The target is a DUF3788 family protein from Bacillota, or possibly one domain of it.

Target sequence: MFERMLEGGHRPTPEEIQNTLGREACAHLARLETRLADLYDLRKELRFPFGKDYGWGIKYSHKAVHLAYAFLEQGAFTVMLQIGDGRVPVLKECLSSLSDKAQSLWENRYPCGEEGGWIRYRILKPDEIEEVLRLIAIKKAPPKKR

Starting minibinder sequence: QPFFSYASLANFAANIAELLQQAKSPRLAKRFERLLEKLQRLNGNASEEEMERLADEMFDLFDEVQNALDAMEEDDDDDDDQ

Computed backbone of the complex, before any changes:
Amino acid sequence: MFERMLEGGHRPTPEEIQNTLGREACAHLARLETRLADLYDLRKELRFPFGKDYGWGIKYSHKAVHLAYAFLEQGAFTVMLQIGDGRVPVLKECLSSLSDKAQSLWENRYPCGEEGGWIRYRILKPDEIEEVLRLIAIKKAPPKKR
Amino acid sequence: QPFFSYASLANFAANIAELLQQAKSPRLAKRFERLLEKLQRLNGNASEEEMERLADEMFDLFDEVQNALDAMEEDDDDDDDQ
Repeated sequence: MFERMLEGGHRPTPEEIQNTLGREACAHLARLETRLADLYDLRKELRFPFGKDYGWGIKYSHKAVHLAYAFLEQGAFTVMLQIGDGRVPVLKECLSSLSDKAQSLWENRYPCGEEGGWIRYRILKPDEIEEVLRLIAIKKAPPKKR
Repeated sequence: QPFFSYASLANFAANIAELLQQAKSPRLAKRFERLLEKLQRLNGNASEEEMERLADEMFDLFDEVQNALDAMEEDDDDDDDQ
């Protein structure tokens, strides 16, 4: 359950990714990517950024600026992003309007700098896609309006 | 379940190196060189406290490189006479 793709010497094929994610998680990922492409100058790259701790994931960037990783898991994926100190005030302005899940993930973040940190948000439901998009927008505001 | 091991931080250093080539900041590059020296000196033998400090330095640097790149991107939004 939620096993990750941990063989760094074997870059997974699109078919292997689809089989690992399954139909529902693939649909969630496609929706996330569509929304990111609408909001950002989106680049995506299949990477192994933290080794076997996280396995293979998709790196999403706005040009060169990192937005998030999506780590590939059996039946799901986990969106992982760093919110730096400079963006923490923006997060705090809306933190109480986020779900209990998001608030808990922030409370239990891996701390970076004075107030920032990494959060790991596993996507299990469609509503969570919209919430993680809000978190990504807090990290890096979309350059395009609307 | 630990967030990061020594191996994960060593792996991630390559991502920072890529970003630094785009940021073209000698100051940030020098910080990265010192970080790599610490990583090599520890060579997987870091105590828990050393690991926490290493991770904090690495992710603080990652954030600063992102801020530098982001500042370049903000100025690239619409005043495009290039």

All structures here are computed, and the effect of each mutation is inferred from prediction rather than measured.

The first trial changes F to L at position 59, in the binder's third helix, where the ring lies against target F50, Y110, C112 and W118 and a hydrogen bond involving backbone links the residue to Q82. The variant underperforms the starting design in silico and is dropped. Leucine keeps Y110 and W118 but loses the other partners, probably because it is too small to span this aromatic surface.

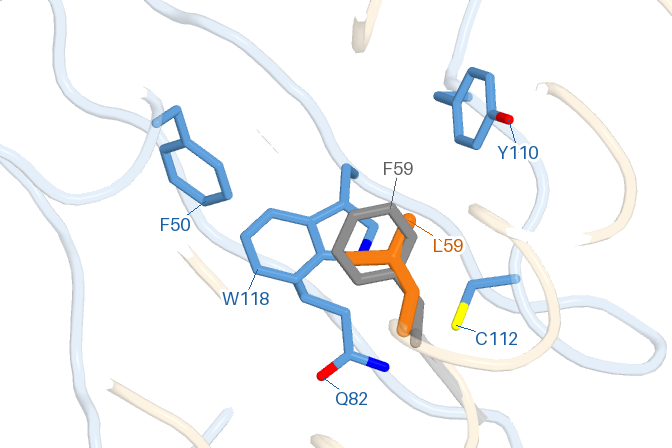
F to L at binder position 59 near target F50, Q82, Y110, C112 and W118, with the old side chain gray, the new one orange and target residues blue. Each close-up shows one of several predicted models, with close polar atoms joined by dashes; the text goes by what most predictions agree on, which may be fewer bonds.

Two mutations in the first helix follow: E to D at position 18 and L to K at position 19. E18 forms a salt bridge with target R47, close to the like-charged E45, while L19 only grazes target A64. In silico, the pair greatly underperforms the current lead, still the starting design. D18 retains the salt bridge, but K19 sits near target K59, and the binder's S5 and S8 lose hydrogen bonds to target D53. Repulsion between the lysines is plausible, although neither mutation is tested alone.

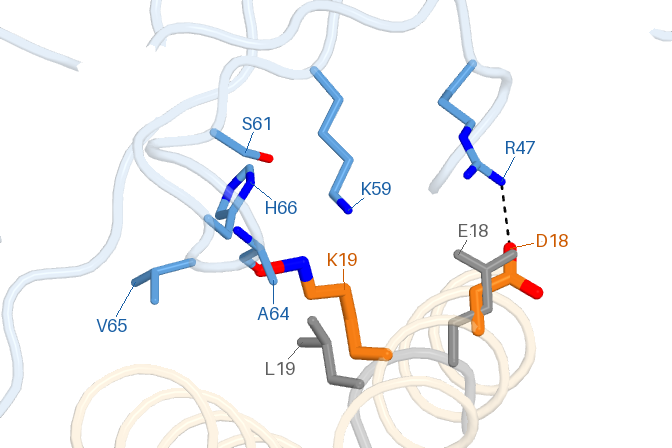
E to D at position 18 and L to K at position 19, with target R47, K59, A64 and H66.

The next trial makes D to E at position 76, a third-helix site with no lasting target contact. Computed performance is about the same, and the lead stands. E76 also stays clear of the target, and a new salt bridge from binder D77 to target K63 brings no evident benefit.

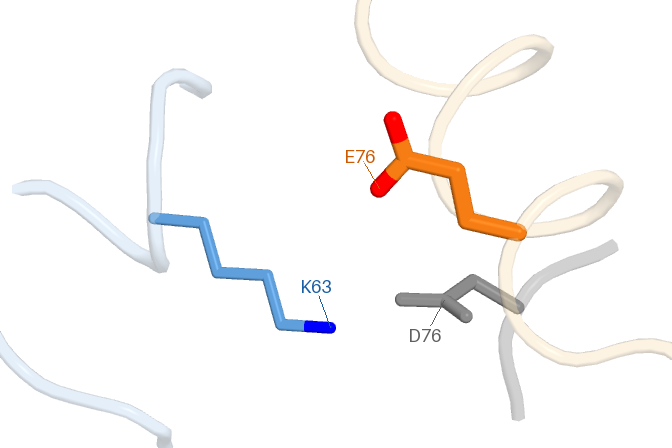
D to E at position 76, with target K63.

In the first helix, F to Q at position 12 replaces a ring that rests on target F50, Y69 and W118, at a residue whose backbone hydrogen-bonds to that of P49. The design underperforms by a wide margin in silico and cannot be placed reliably on the target. A polar amide is presumably a poor substitute among these aromatic side chains.

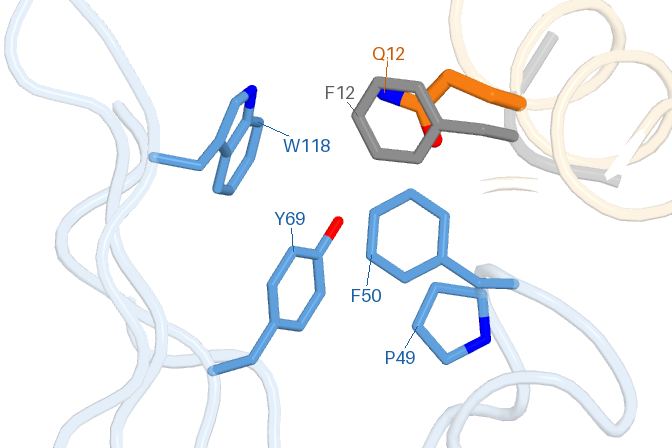
F to Q at position 12, with target P49, F50, Y69 and W118.

Another trial combines S to N at position 8 with F to H at position 62. S8, in the first helix, touches target F50 and hydrogen-bonds to D53; F62, in the third, contacts target H66, Q82 and W118. Together they substantially underperform the lead in silico. N8 bonds to the backbone of F50 and meets Y54, but H62 finds no stable partner, and binder S5 loses its bonds to D53. Crowding at position 8 or lost hydrophobic contact at 62 could be responsible.

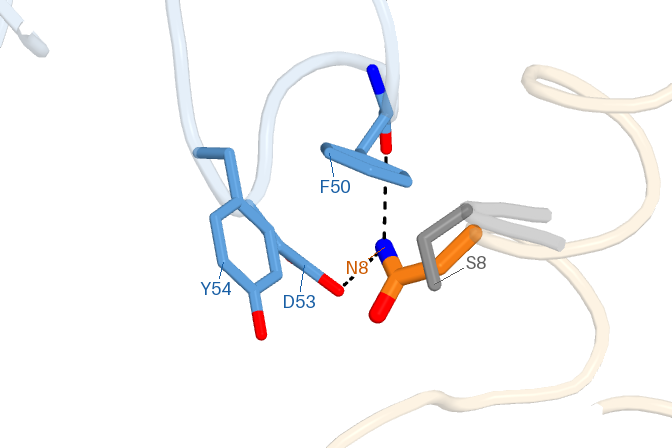
S to N at position 8, with target F50, D53 and Y54.

F to L at position 3 is then paired with N to F at position 11. F3, in the N-terminal loop, lies on target Y110, W118 and R120 and has a backbone hydrogen bond with Y54, while N11, in the first helix, sits against target F50 and G51. This variant heavily underperforms in silico. With no dependable arrangement of the complex, the loss of one ring cannot be separated from the added bulk of the other.

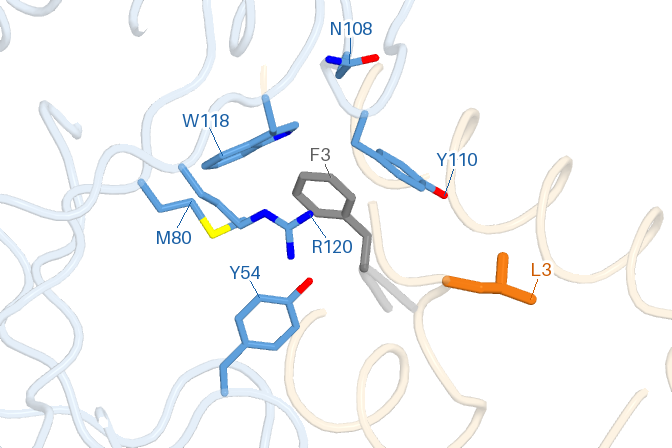
F to L at position 3, with target Y54, M80, Y110, W118 and R120.

The following trial introduces F to N at both position 4 and position 12. The loop residue F4 nestles among target F50, Y54, M80, Y110 and W118, sharing F50 and W118 with binder F12. Again the design greatly underperforms in silico, and its placement is uncertain. Two small polar groups probably leave this hydrophobic patch poorly covered.

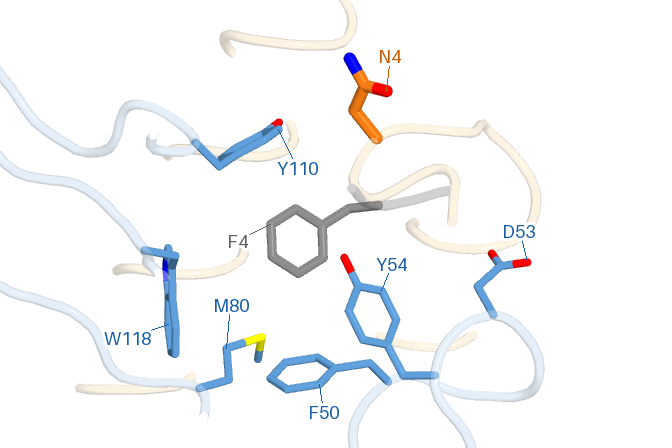
F to N at position 4, with target F50, Y54, M80, Y110 and W118.

F to L at position 4, on its own, puts an aliphatic side chain where the ring meets that same cluster. In silico it underperforms the lead severely, and no trustworthy binding mode emerges. Hydrophobicity alone thus seems insufficient; the site appears to need the size or flat face of phenylalanine.

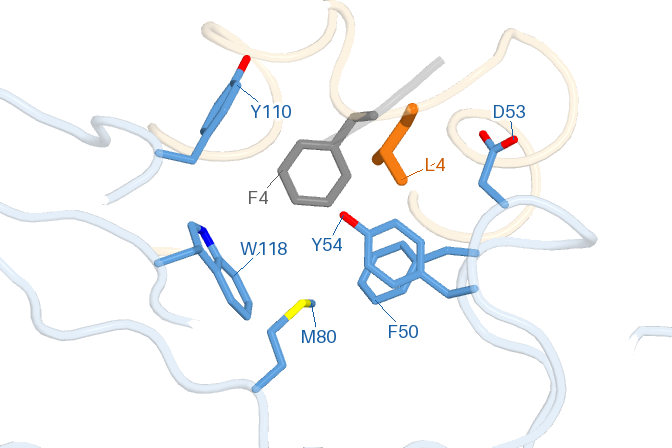
F to L at position 4, with target F50, Y54, M80, Y110 and W118.

With S to I at position 8, a branched hydrocarbon replaces the serine that touches target F50 and bonds to D53. The result is a large underperformance in silico. I8 contacts F50, D53 and Y54 but cannot offer the hydroxyl's hydrogen bond, while binder F4 parts from F50 and Y54 and binder S5 loses its backbone bond to D53. As may also happen with asparagine, the extra bulk seems to displace the neighbouring loop.

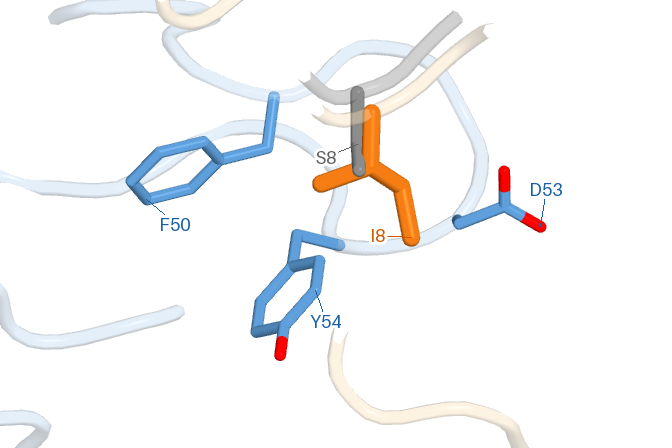
S to I at position 8, with target F50, D53 and Y54.

The next pair is S to A at position 5, whose serine hydrogen-bonds to target D53, and F to M at position 62, whose ring meets target H66, Q82 and W118. The combination underperforms markedly in silico. A5 merely brushes D53, and M62, like histidine before it, fails to hold the target. Both losses may matter, but their shares are unknown.

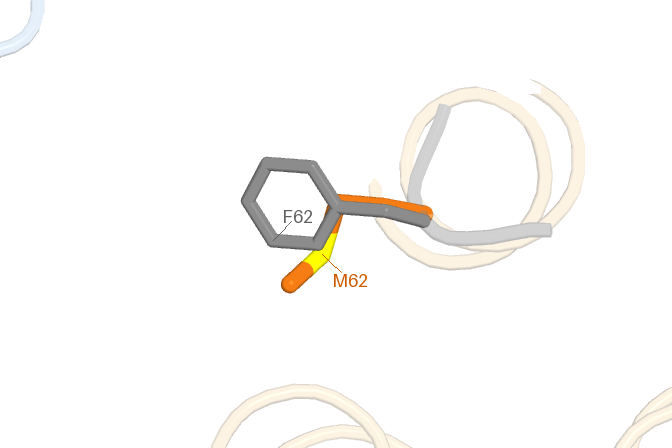
F to M at position 62, with the old binder laid onto the new pose and no target residue close enough to draw.

Near the N-terminus, P to Q at position 2 replaces a loop residue that makes no consistent target contact. The variant roughly matches the lead in silico and is not kept. Glutamine finds no partner either, and the loss of a hydrogen bond between binder N15 and target R47 has little apparent cost.

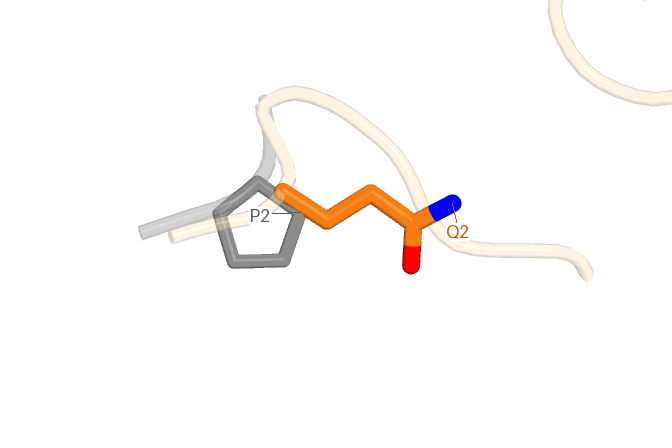
P to Q at position 2, with no target residue close enough to draw.

F to N at position 4 now appears alone, removing the ring from target F50, Y54, M80, Y110 and W118. It strongly underperforms in silico. N4 makes only a backbone hydrogen bond with D53, and the loop seems to slip by one residue: binder F3 moves onto target F50, while P2 takes over its contacts with Y54 and Y110. This suggests that the F4 ring holds the loop in register.

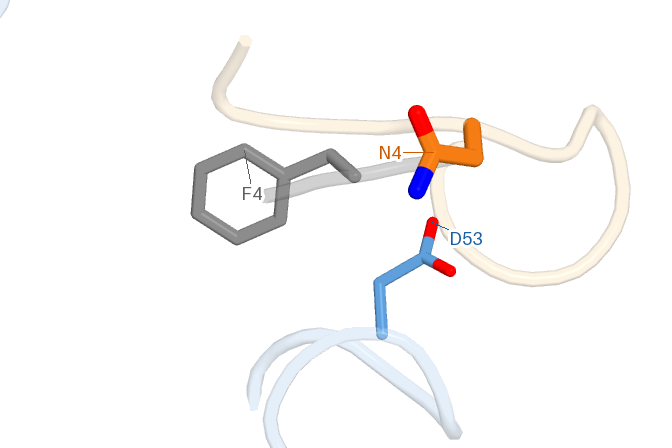
F to N at position 4, with target D53 and the old binder laid onto the new pose.

The subsequent trial makes P to M at position 2, where proline has no regular partner on the target. This design outperforms the starting sequence in silico and becomes the current lead. M2 lies against target Y54, Y110, W118 and R120, while binder F3 gives up Y110 and R120 and F4 gives up W118. A long, flexible, nonpolar side chain apparently settles into this aromatic patch in a way that polar glutamine does not.

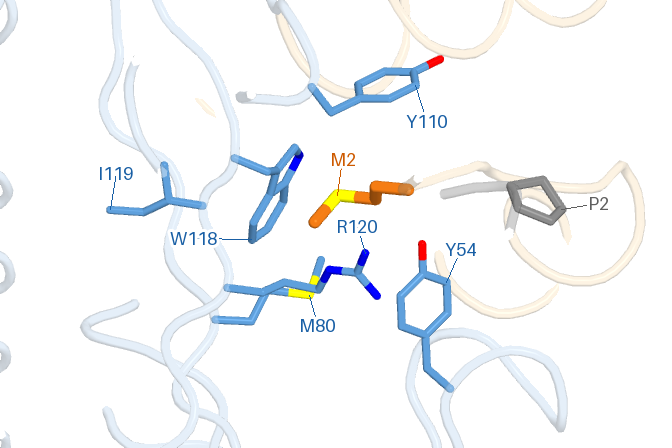
P to M at position 2, with target Y54, M80, Y110, W118 and R120 and the old binder laid onto the new pose.

On that background, S to G at position 8 removes a side chain that hydrogen-bonds to target D53 and to the backbone of F50. The glycine variant outperforms the current lead in silico and is carried forward. G8 only skims P49, F50 and D53, so its contacts do not explain the gain. Taken with the asparagine and isoleucine variants, the result suggests that space here matters more than hydrogen bonding.

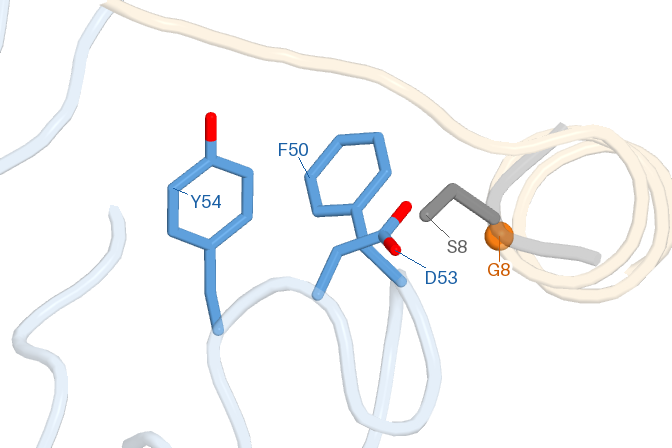
S to G at position 8, with target F50, D53 and Y54.

N to E at position 15 is next combined with D to Q at position 63. In the current lead, N15 in the first helix hydrogen-bonds to target K59, and D63 in the third lightly touches target Q82, G84 and D85. In silico the pair outperforms the lead, and both mutations are retained. E15 forms salt bridges with R47 and K59, hydrogen-bonds to Y69 and rests against P49. Q63 contacts Q82 and bonds to the backbone of G84, while binder Q66 gains hydrogen bonds to target Q82 and K139. Charge pairing at position 15 and removal of an acid near D85 could each help, but neither is isolated.

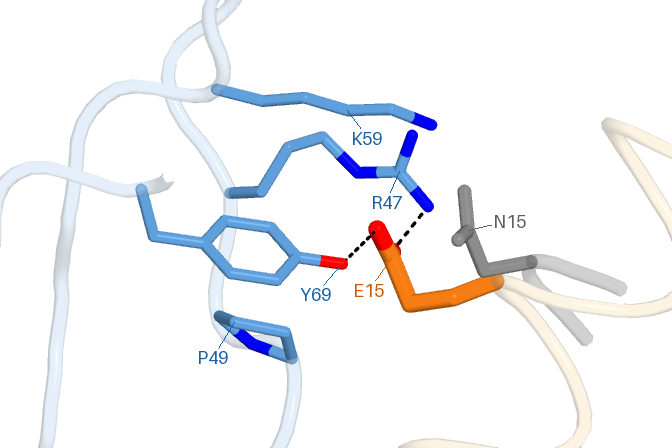
N to E at position 15, with target R47, P49, K59 and Y69.

E to D at position 64 shortens a third-helix residue that has no persistent target contact. The variant performs on a par with the current lead in silico and is not adopted. D64 likewise stays off the target, and binder Q66 loses its bonds to Q82 and K139 without clear penalty.

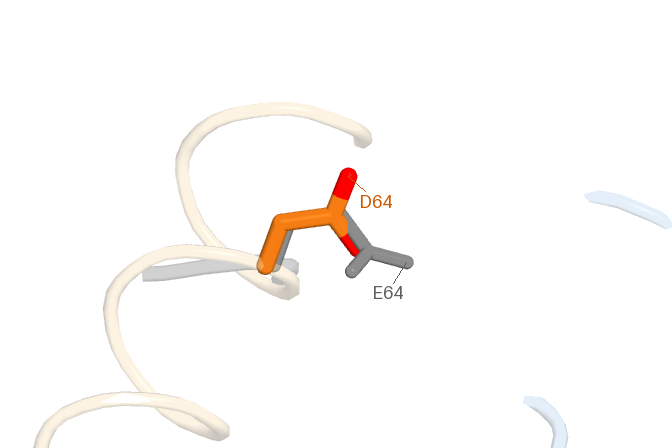
E to D at position 64, with no target residue close enough to draw.

The best design overall carries M2, G8, E15 and Q63. It far outperforms the starting design in silico, and its interface is predicted with confidence.

Final sequence: QMFFSYAGLANFAAEIAELLQQAKSPRLAKRFERLLEKLQRLNGNASEEEMERLADEMFDLFQEVQNALDAMEEDDDDDDDQ

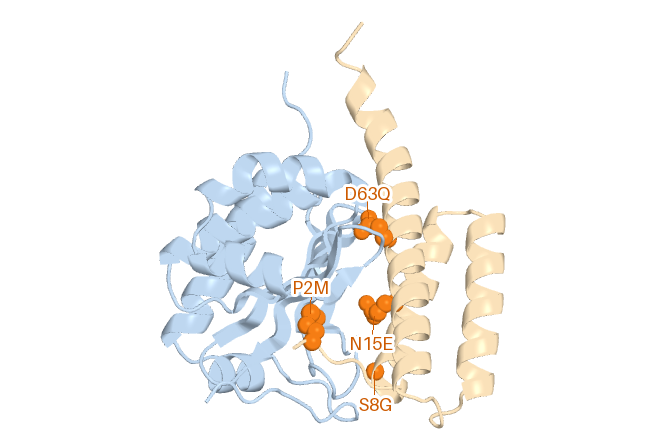
The whole final complex, with the target pale blue, the binder pale orange and side chains that differ from the start as orange spheres.

The predictions favor a binder that covers the target's hydrophobic surface around F50, Y54, Y69, M80, Y110 and W118. Phenylalanines at binder positions 4, 12 and 59 carry this interface, and methionine at position 2 extends it. Position 8 does best with glycine. Around this core, the models favor an acid at position 15 facing target R47 and K59 together with glutamine at 63 facing Q82 and G84. Binder F3, S5, N11 and F62 appear worth keeping, although each is changed only alongside another mutation.

The predictions argue against smaller or polar replacements for the central rings, against bulk at position 8 and, less certainly, against positive charge at position 19 near target K59. Exchanging one acid for another at positions 64 and 76, which make no steady target contact, offers no computed advantage.